# Nanobody Recognition of a Cyanobacterial Sliding Clamp Domain

The target was the C-terminal domain of the DNA polymerase III beta sliding clamp from Cyanophyceae, a protein that helps hold the polymerase on DNA. The site posed a mixed chemical problem. Its strands offered a nonpolar surface built from Ile103, Ile113, Phe114, Leu115 and Val116, with Pro101 and Val117 in adjoining loops. Charge lay close by, in Arg105 on a strand and Glu110 and Lys111 in a loop, while a neighboring helix contributed Tyr78, Asp81 and Ile82. A binder had to cover the greasy surface without leaving the charged groups badly matched.

Structures and outcomes alike were computed, and no experiment stands behind any statement about binding here.

Target sequence: MIPKQSETSFSIDRLCLLSAIERVALLSAKESRMVKISIGQKNLTVSTEGKDIGSGKESVEIESLEGEPMDLAFNIKYLTDILRTTGSSKVCFLANKPLSPVIVRPDGAEKTIFLVVPMQPRA

The binder was a nanobody, numbered sequentially along the chain shown.

Starting binder sequence: QVQLVESGGGLVQAGGSLRLSCAVSGRTLSTFNIGWFRQAPGKEREFVAGITGGLGLAYVADSAKGRFTISRDNAKNSVYLQMDSLKPEDTALYYCAAIRARAFKITMDSGSYAYWGQGTQVTVSS

A model of the two together, with the target as the first chain:
Amino acid sequence: MIPKQSETSFSIDRLCLLSAIERVALLSAKESRMVKISIGQKNLTVSTEGKDIGSGKESVEIESLEGEPMDLAFNIKYLTDILRTTGSSKVCFLANKPLSPVIVRPDGAEKTIFLVVPMQPRA
Amino acid sequence: QVQLVESGGGLVQAGGSLRLSCAVSGRTLSTFNIGWFRQAPGKEREFVAGITGGLGLAYVADSAKGRFTISRDNAKNSVYLQMDSLKPEDTALYYCAAIRARAFKITMDSGSYAYWGQGTQVTVSS
Repeated sequence: MIPKQSETSFSIDRLCLLSAIERVALLSAKESRMVKISIGQKNLTVSTEGKDIGSGKESVEIESLEGEPMDLAFNIKYLTDILRTTGSSKVCFLANKPLSPVIVRPDGAEKTIFLVVPMQPRA
Repeated sequence: QVQLVESGGGLVQAGGSLRLSCAVSGRTLSTFNIGWFRQAPGKEREFVAGITGGLGLAYVADSAKGRFTISRDNAKNSVYLQMDSLKPEDTALYYCAAIRARAFKITMDSGSYAYWGQGTQVTVSS
């Protein structure tokens, strides 16, 4: 039985996150389809699976971290499509277990949520 | 002609369980996101749970989180709402509704859903 109290949530500026992902993806080899997100107390770090000579890592401030820091990985296109679709200035991420669907809730959009499934790193 | 038929409602004591079924006909279930909504007398219809068509990603409203589970069976073209730890406040007419599947998005706005069943009554006595 898996405890439910290991939820992690945070808020982040939508365009800052989108831009960081796009820059990291642009600087990586074109075959990379995954972005890694390492969530810390005040920041998260965006990187690719890269063996990246000279780049591939950016830090973005986060707000309201609740729960424990964790690492996630997502399909770049799926995550960027979600971030581009919402018009909200901020989005809230709610993550449970490493491979459970992550909820992305646009700030102020109470009747809509997005679900994105984390990838296993190295996959 | 898409049709949705709910079943499984009834009278149950508080603390009990029921399982609702939503049978979809006319199209393959995976082409839809399915939502369960409920309406108590004198209240507006409210979202209970939803499940996406492609990957079967589920979301349950806060009022039912931890008590209700939504699932689907593609072979039976059906969606289920398992309701545990029922309370008198869960008494309502329960509807399933369908909207064309969209990438990873669940809407809780009943006005967005294109197809509706006729509903199945759930009554929870204290």

In the starting model, two binder loops met the site. From CDR2, Leu57 lay against target Leu115 and Val117, and Tyr59 covered Ile103 and Ile113 while hydrogen bonding to Arg105. From CDR3, Phe104 touched Tyr78, Lys105 lay along Thr112 and Phe114, Ile106 met Ile113 and Leu115, Met108 met Lys111 and Thr112, and Asp109 sat against Lys111. The backbones of binder residues 104, 106 and 108 also hydrogen bonded to the backbones of target Leu115, Ile113 and Lys111.

1. The first design made three swaps in the starting binder: Leu57Val, Tyr59Gln and Ile106Val. Predicted effect on affinity: detrimental, and heavily so. The incumbent's Tyr59 had combined nonpolar contact with Ile103 and Ile113 and a hydrogen bond to Arg105. The model gave no trustworthy placement for the three new side chains. Gln59 is polar and lacks an aromatic ring, which may have contributed, but the swaps cannot be separated. The starting binder remained the incumbent.

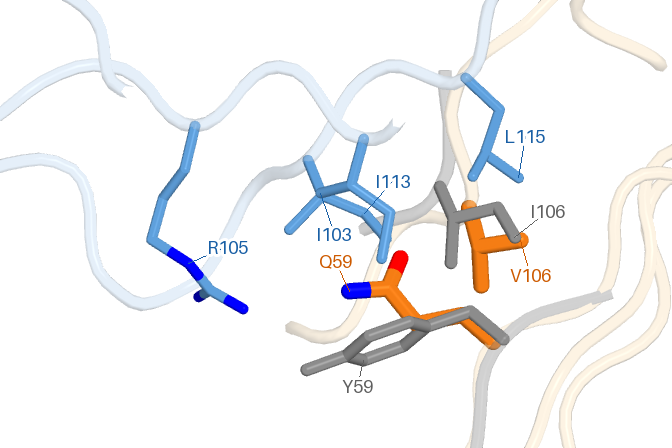
Close-up of Tyr59Gln and Ile106Val, with the variant laid onto the earlier design's pose; old side chains are gray, new ones orange, and target residues Ile103, Arg105, Ile113 and Leu115 blue. These views use one predicted model apiece and draw its polar contacts as dashes; a bond that most other predictions lack is treated as absent in the text.

2. The second design joined Leu57Gly, Tyr59Trp and Ala103Glu. This variant bound the target worse, probably, and by a wide margin. Leu57 had covered Leu115 and Val117, whereas glycine has no side chain with which to do so; that loss probably hurt. Trp59 kept an aromatic ring but not the tyrosine hydroxyl, and Glu103 brought a negative charge to a position that had only grazed Phe114. No reliable new contacts emerged, and the shares of blame stayed unknown. The incumbent was unchanged.

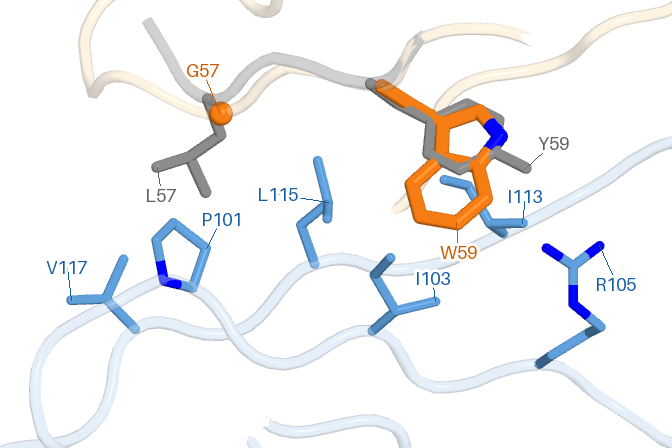
Close-up of Leu57Gly and Tyr59Trp, with the variant laid onto the earlier design's pose, near target Pro101, Arg105, Ile113, Leu115 and Val117.

3. The third design combined Leu57Phe, Phe104Leu and Asp109Ala. In the event of these swaps, affinity for the target would probably decrease, and sharply. The incumbent's Phe104 had lain against Tyr78, and its Asp109 against Lys111. Alanine removed the negative charge facing that lysine, a plausible part of the cost, although the two changes of nonpolar side chain came with it. None of the three replacements had a dependable modelled position, and the starting binder was kept.

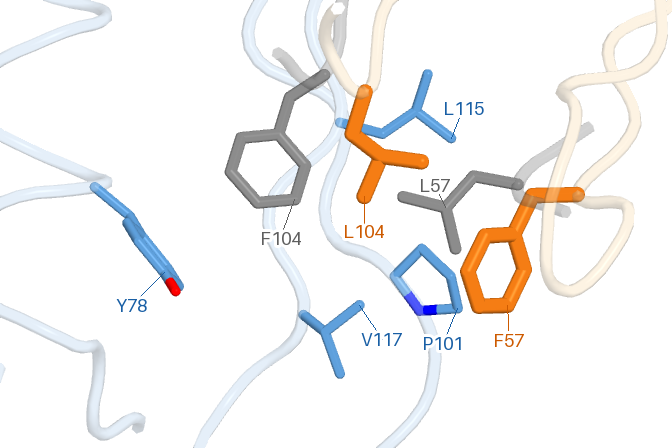
Close-up of Leu57Phe and Phe104Leu near target Tyr78, Pro101, Leu115 and Val117.

4. The fourth design carried a single CDR2 swap, Thr52Leu. One would expect this variant, compared with the running best, to bind the target more tightly. Thr52 had made no steady contact with the target; Leu52 lay against Leu115. A larger, fully nonpolar side chain beside another leucine probably added favorable burial, and with only one swap the predicted gain belonged to it. Leu52 was carried forward in the new incumbent.

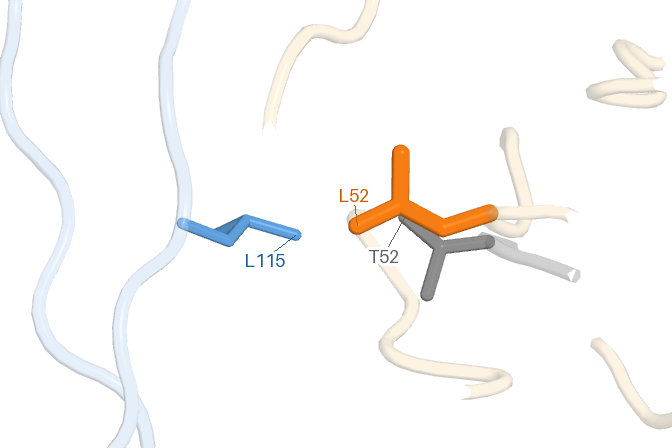
Close-up of Thr52Leu beside target Leu115.

5. The fifth design added Leu57Phe, Phe104Ile and Ile106Met to the Leu52 binder. Predicted effect on affinity: strongly detrimental. In the incumbent, Phe104 now reached both Tyr78 and Ile82, while Ile106 lay against Leu115. All three new residues were nonpolar, so polarity cannot account for the fall. Isoleucine at 104 did remove an aromatic ring facing Tyr78, which may have mattered, but the model placed none of the replacements with confidence. The incumbent stood.

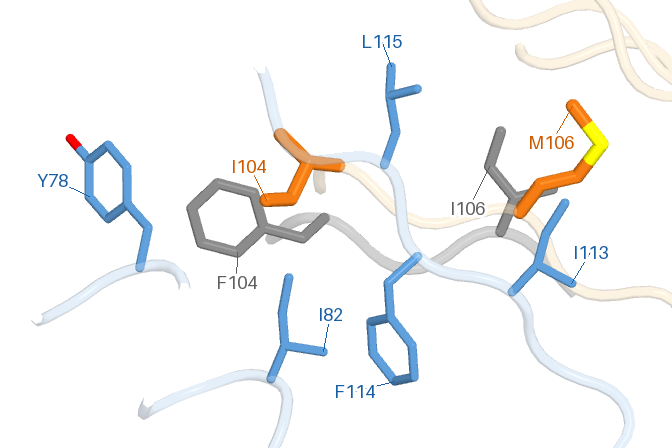
Close-up of Phe104Ile and Ile106Met near target Tyr78, Ile82, Ile113, Phe114 and Leu115.

6. The sixth design changed position 52 alone, with Leu52Lys. The variant bound the target far worse, probably. Leu52 had been resting on Leu115; a lysine there would set a positive charge against a nonpolar side chain, a likely source of the penalty. No convincing pose survived from which to read a substitute contact. Leu52 was retained.

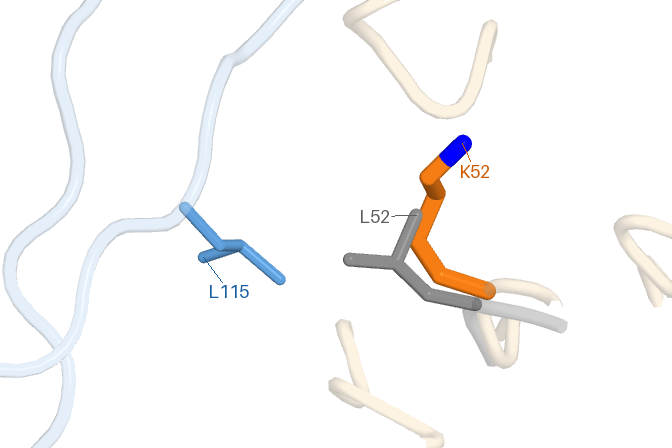
Close-up of Leu52Lys, with the variant laid onto the earlier design's pose, at target Leu115.

7. The seventh design made one swap, Ala58Pro, in CDR2. In the event of this change, affinity for the target would probably stay put. Ala58 had only skimmed Leu115, and Pro58 did the same. Neighboring Leu57 picked up contact with Pro101, but this brought no clear predicted benefit. The swap was not carried forward.

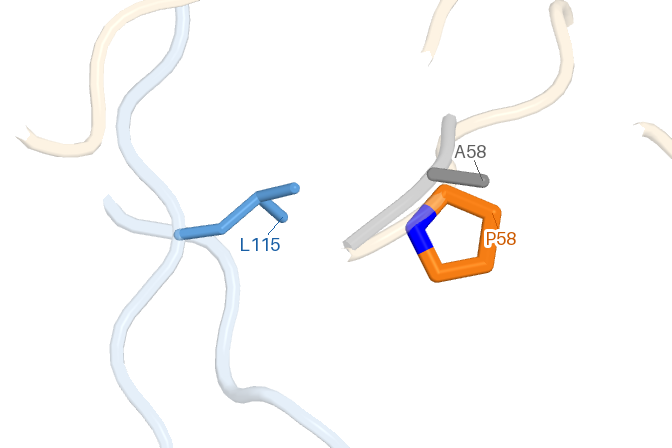
Close-up of Ala58Pro near target Leu115.

8. The eighth design brought together Leu52Phe, Tyr59Gln, Phe104Tyr and Lys105Thr. One would expect this variant, compared with the running best, to bind the target far more weakly. Gln59 again replaced the tyrosine that served both Arg105 and the nonpolar pair Ile103 and Ile113. Thr105 was also shorter than the lysine that had lain along Thr112 and Phe114. Loss of the aromatic ring at 59 was a reasonable suspect, no more, since four swaps moved at once and their contacts could not be modelled with confidence. The incumbent held.

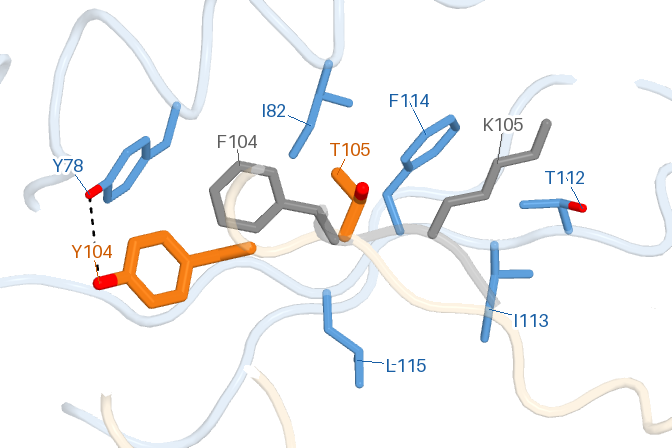
Close-up of Phe104Tyr and Lys105Thr near target Tyr78, Ile82, Thr112, Phe114 and Leu115.

9. The ninth design tested Tyr59Arg by itself. Predicted effect on affinity: detrimental, by a large margin. The tyrosine had met Ile103 and Ile113 and hydrogen bonded to Arg105. Arginine brought a positive charge close to the target's own arginine and gave up the aromatic ring, so repulsion and poorer nonpolar contact were both plausible. The modelled interface was too uncertain to show which dominated. Tyr59 stayed.

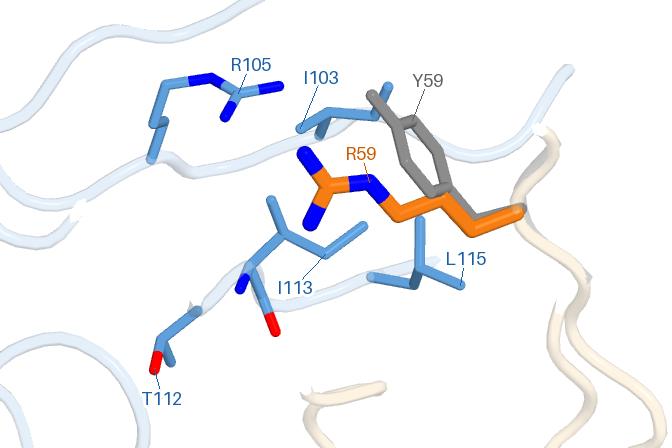
Close-up of Tyr59Arg, with the variant laid onto the earlier design's pose, near target Ile103, Arg105, Thr112, Ile113 and Leu115.

10. The tenth design tested Leu57Val alone. The variant bound the target much worse, probably. Leu57 had lain against Leu115 and Val117; Val57 kept Leu115, gained Pro101 and lost Val117. Valine is smaller, which may explain the lost contact, but so modest a change in the contact pattern does not fully account for so large a predicted drop. The incumbent kept Leu57.

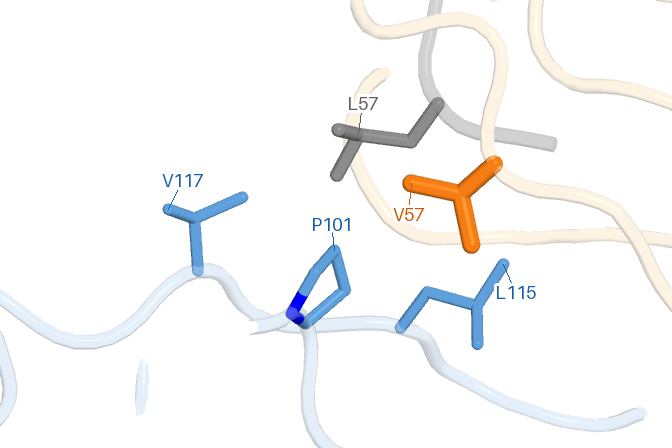
Close-up of Leu57Val near target Pro101, Leu115 and Val117.

11. The eleventh design joined Ala58Lys, Phe104Tyr, Lys105Leu and Ile106Leu. In the event of this set, affinity for the target would probably stay put. Lys58 still only brushed Leu115. Tyr104 kept Tyr78 and Ile82 and added Phe114; Leu105 held Thr112 and Phe114; Leu106 shifted its side-chain contact from Leu115 to Ile113. The backbone hydrogen bonds at 104 and 106 persisted. Retained nonpolar contact probably helped the set break even, though opposing effects could be hidden within it. None of the four was carried forward.

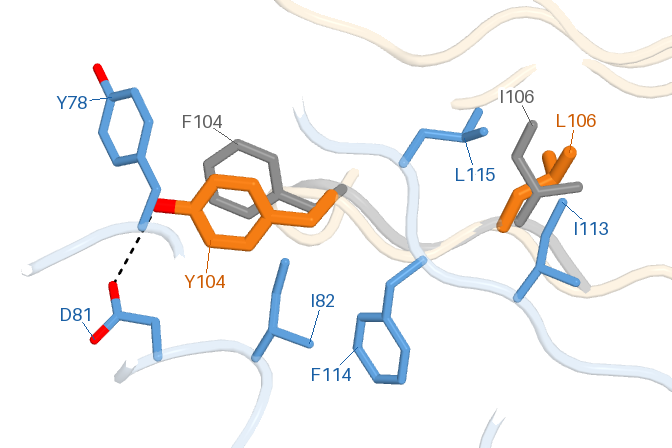
Close-up of Phe104Tyr and Ile106Leu near target Tyr78, Asp81, Ile82, Ile113, Phe114 and Leu115.

12. The twelfth design made four CDR3 swaps: Ile99Val, Ala103Pro, Ile106Leu and Met108Leu. One would expect this variant, compared with the running best, to bind the target more tightly. Residues 99 and 103 had no steady target contact before or after. Leu106 again exchanged Leu115 for Ile113, while Leu108 kept Met108's contacts with Lys111 and Ile113. Both backbone hydrogen bonds remained. These contacts do not explain the gain, nor can it be assigned to one swap. All four were carried forward together.

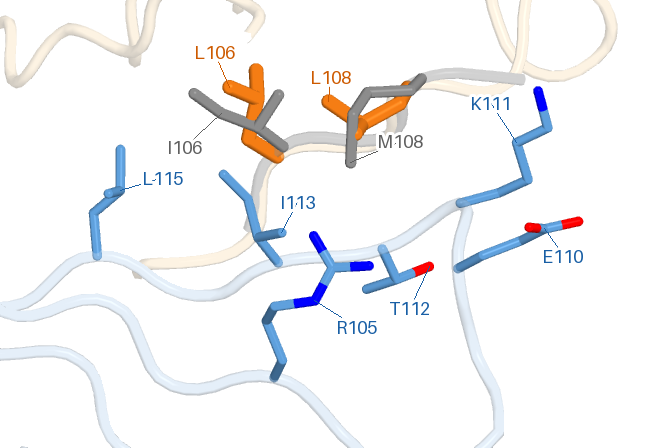
Close-up of Ile106Leu and Met108Leu near target Arg105, Glu110, Lys111, Thr112, Ile113 and Leu115.

13. The thirteenth design combined Leu106Tyr, Thr107Asp and Asp109Gln. Predicted effect on affinity: sharply detrimental. Leu106 had rested on Ile113, the side chain of Thr107 had hydrogen bonded to the backbone of Lys111, and Asp109 had lain against that same lysine. Gln109 surrendered a negative charge near Lys111, one possible cost among three. The new side chains had no well-supported positions, so the incumbent was left as it was.

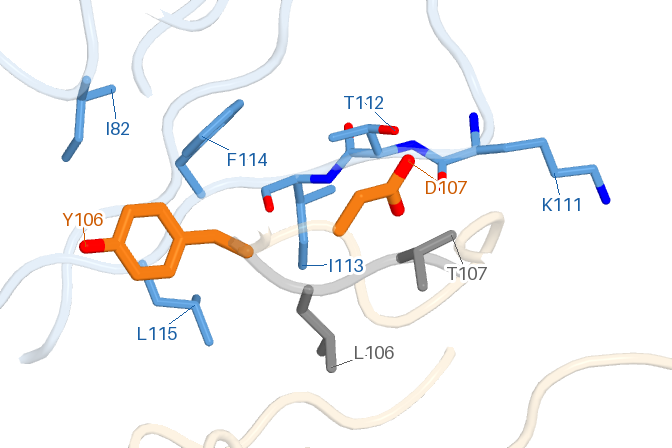
Close-up of Leu106Tyr and Thr107Asp, with the variant laid onto the earlier design's pose, near target Ile82, Lys111, Thr112, Ile113 and Phe114.

14. The fourteenth design returned to Ala58Pro, now alone on the newer incumbent. The variant bound the target about equally, probably. Alanine and proline each made only marginal contact with Leu115, consistent with a position on the fringe of the interface. Ala58 therefore remained.

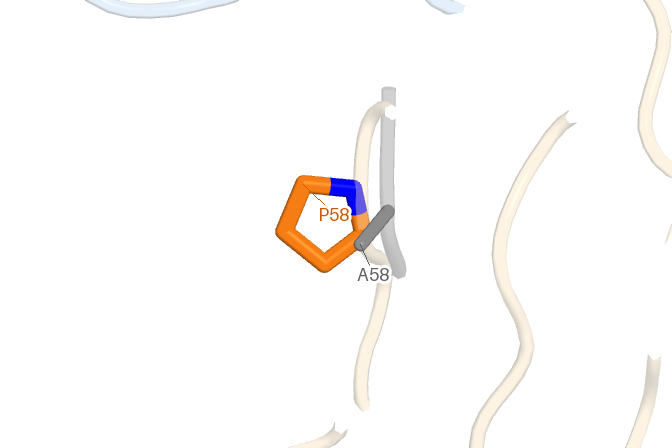
Close-up of Ala58Pro, with no target residue close enough to be drawn.

15. The fifteenth design set Ala58Pro beside Lys105Leu and Thr107Glu. In the event of all three, affinity for the target would probably increase. Leu105 kept the lysine's contacts with Thr112 and Phe114. Glu107 lost the hydrogen bond to the Lys111 backbone and only grazed Lys111 and Thr112, though its negative charge may suit that lysine. Elsewhere, Phe104 gained Val116 and Leu108 gained Thr112. Pro58 had been neutral alone on this same background, so the gain probably came from the other two swaps or from the combination. All three entered the new incumbent.

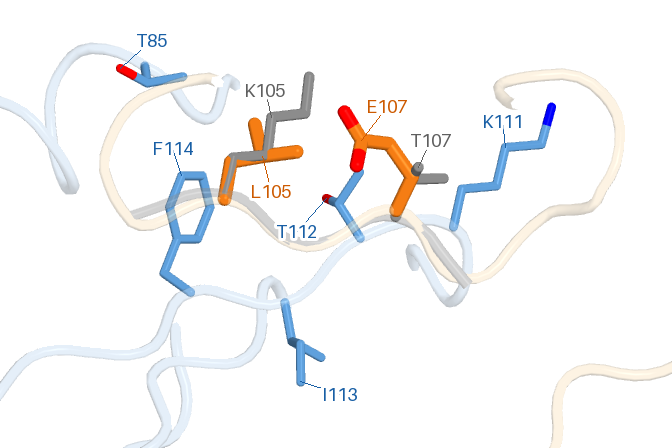
Close-up of Lys105Leu and Thr107Glu near target Thr85, Lys111, Thr112, Ile113 and Phe114.

16. The sixteenth design combined Tyr59Arg, Phe104Tyr and Leu106Ser. One would expect this variant, compared with the running best, to bind the target far more weakly. Arg59 had carried a large predicted penalty by itself, so its charge near Arg105 probably contributed here. Ser106 was also small and polar where leucine had met Ile113. The model offered no firm placement for the new residues, and the incumbent was retained.

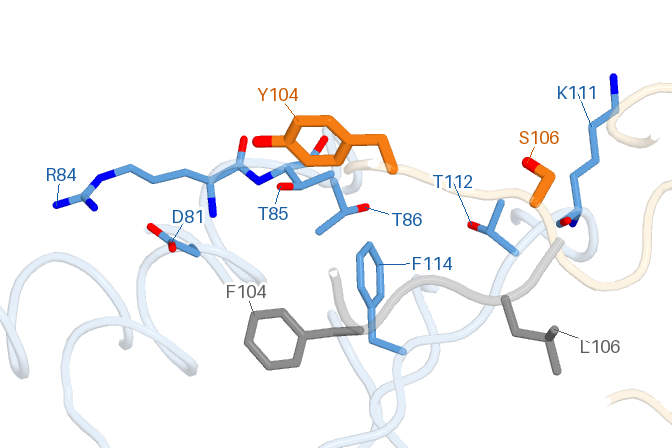
Close-up of Phe104Tyr and Leu106Ser, with the variant laid onto the earlier design's pose, near target Asp81, Arg84, Thr85, Lys111, Thr112 and Phe114.

17. The seventeenth design joined Tyr59Gln, Leu106Tyr and Asp109Glu. Predicted effect on affinity: detrimental, again by a large margin. Glu109 preserved the negative charge near Lys111, so charge loss there cannot be the reason. Replacing the aromatic Tyr59 was a likelier contributor, but the bulkier residue at 106 could not be excluded, and no new contacts were reliably defined. The incumbent did not change.

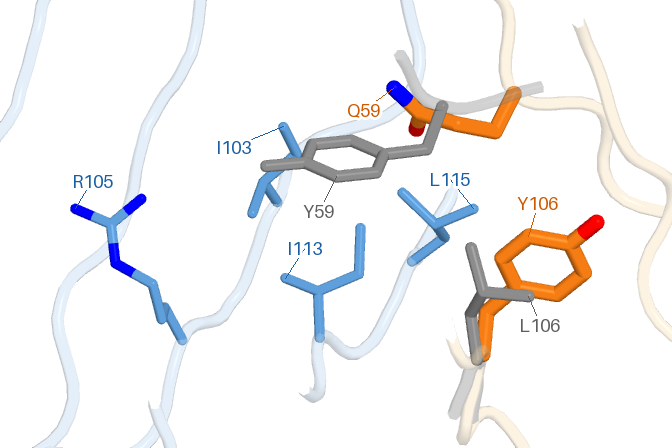
Close-up of Tyr59Gln and Leu106Tyr near target Ile103, Arg105, Ile113 and Leu115.

The best binder overall was the fifteenth design, predicted to bind far better than the starting one and modelled with a confident interface. It carried Thr52Leu, Ala58Pro, Ile99Val, Ala103Pro, Lys105Leu, Ile106Leu, Thr107Glu and Met108Leu.

Best binder sequence: QVQLVESGGGLVQAGGSLRLSCAVSGRTLSTFNIGWFRQAPGKEREFVAGILGGLGLPYVADSAKGRFTISRDNAKNSVYLQMDSLKPEDTALYYCAAVRARPFLLELDSGSYAYWGQGTQVTVSS

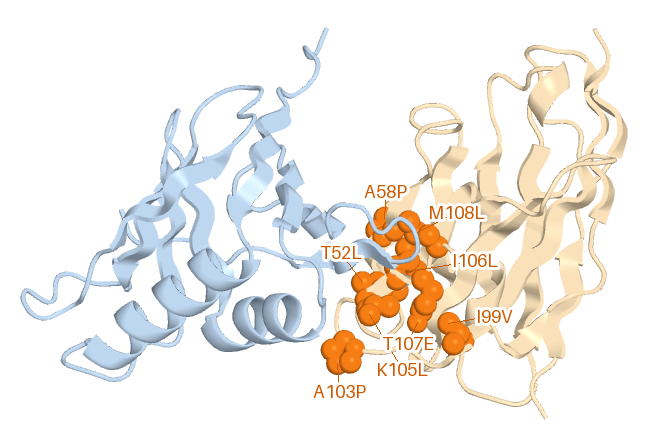
The whole complex, with the target in pale blue, the binder in pale orange, and the side chains that differ from the start shown as orange spheres.

What this target wants, as far as the predictions show, is a nonpolar binder surface with a few well-placed polar groups. The firmest lessons come from single swaps. Position 52 favored leucine against Leu115 over threonine, and strongly disfavored lysine. Position 57 favored leucine over even the closely related valine; glycine and phenylalanine appeared there only in losing combinations. Position 59 favored tyrosine, which joined nonpolar contact with Ile103 and Ile113 to a hydrogen bond with Arg105. Arginine was heavily penalized there, and every set containing glutamine or tryptophan also fell.

In CDR3 the evidence is less cleanly divided. Position 104 seems to want an aromatic side chain near Tyr78 and Ile82: phenylalanine served well, and tyrosine was tolerated in one set but present in two that failed. Leucine was compatible with good predictions at 105, 106 and 108, where it met Thr112, Phe114, Ile113 and Lys111, though its separate value at each was never isolated. Asp109 is best kept beside Lys111, since alanine, glutamine and glutamate occurred only in failing sets. Glutamate at 107 was acceptable in the best binder, whereas aspartate appeared only in a failing set. Position 58 was permissive and offered little leverage.

The predictions therefore favor keeping Leu57 and Tyr59, filling the space over Leu115 with leucine at 52, and holding a nonpolar CDR3 along the strand. They advise against positive charge at 52 or 59, and against changing several core contacts at once.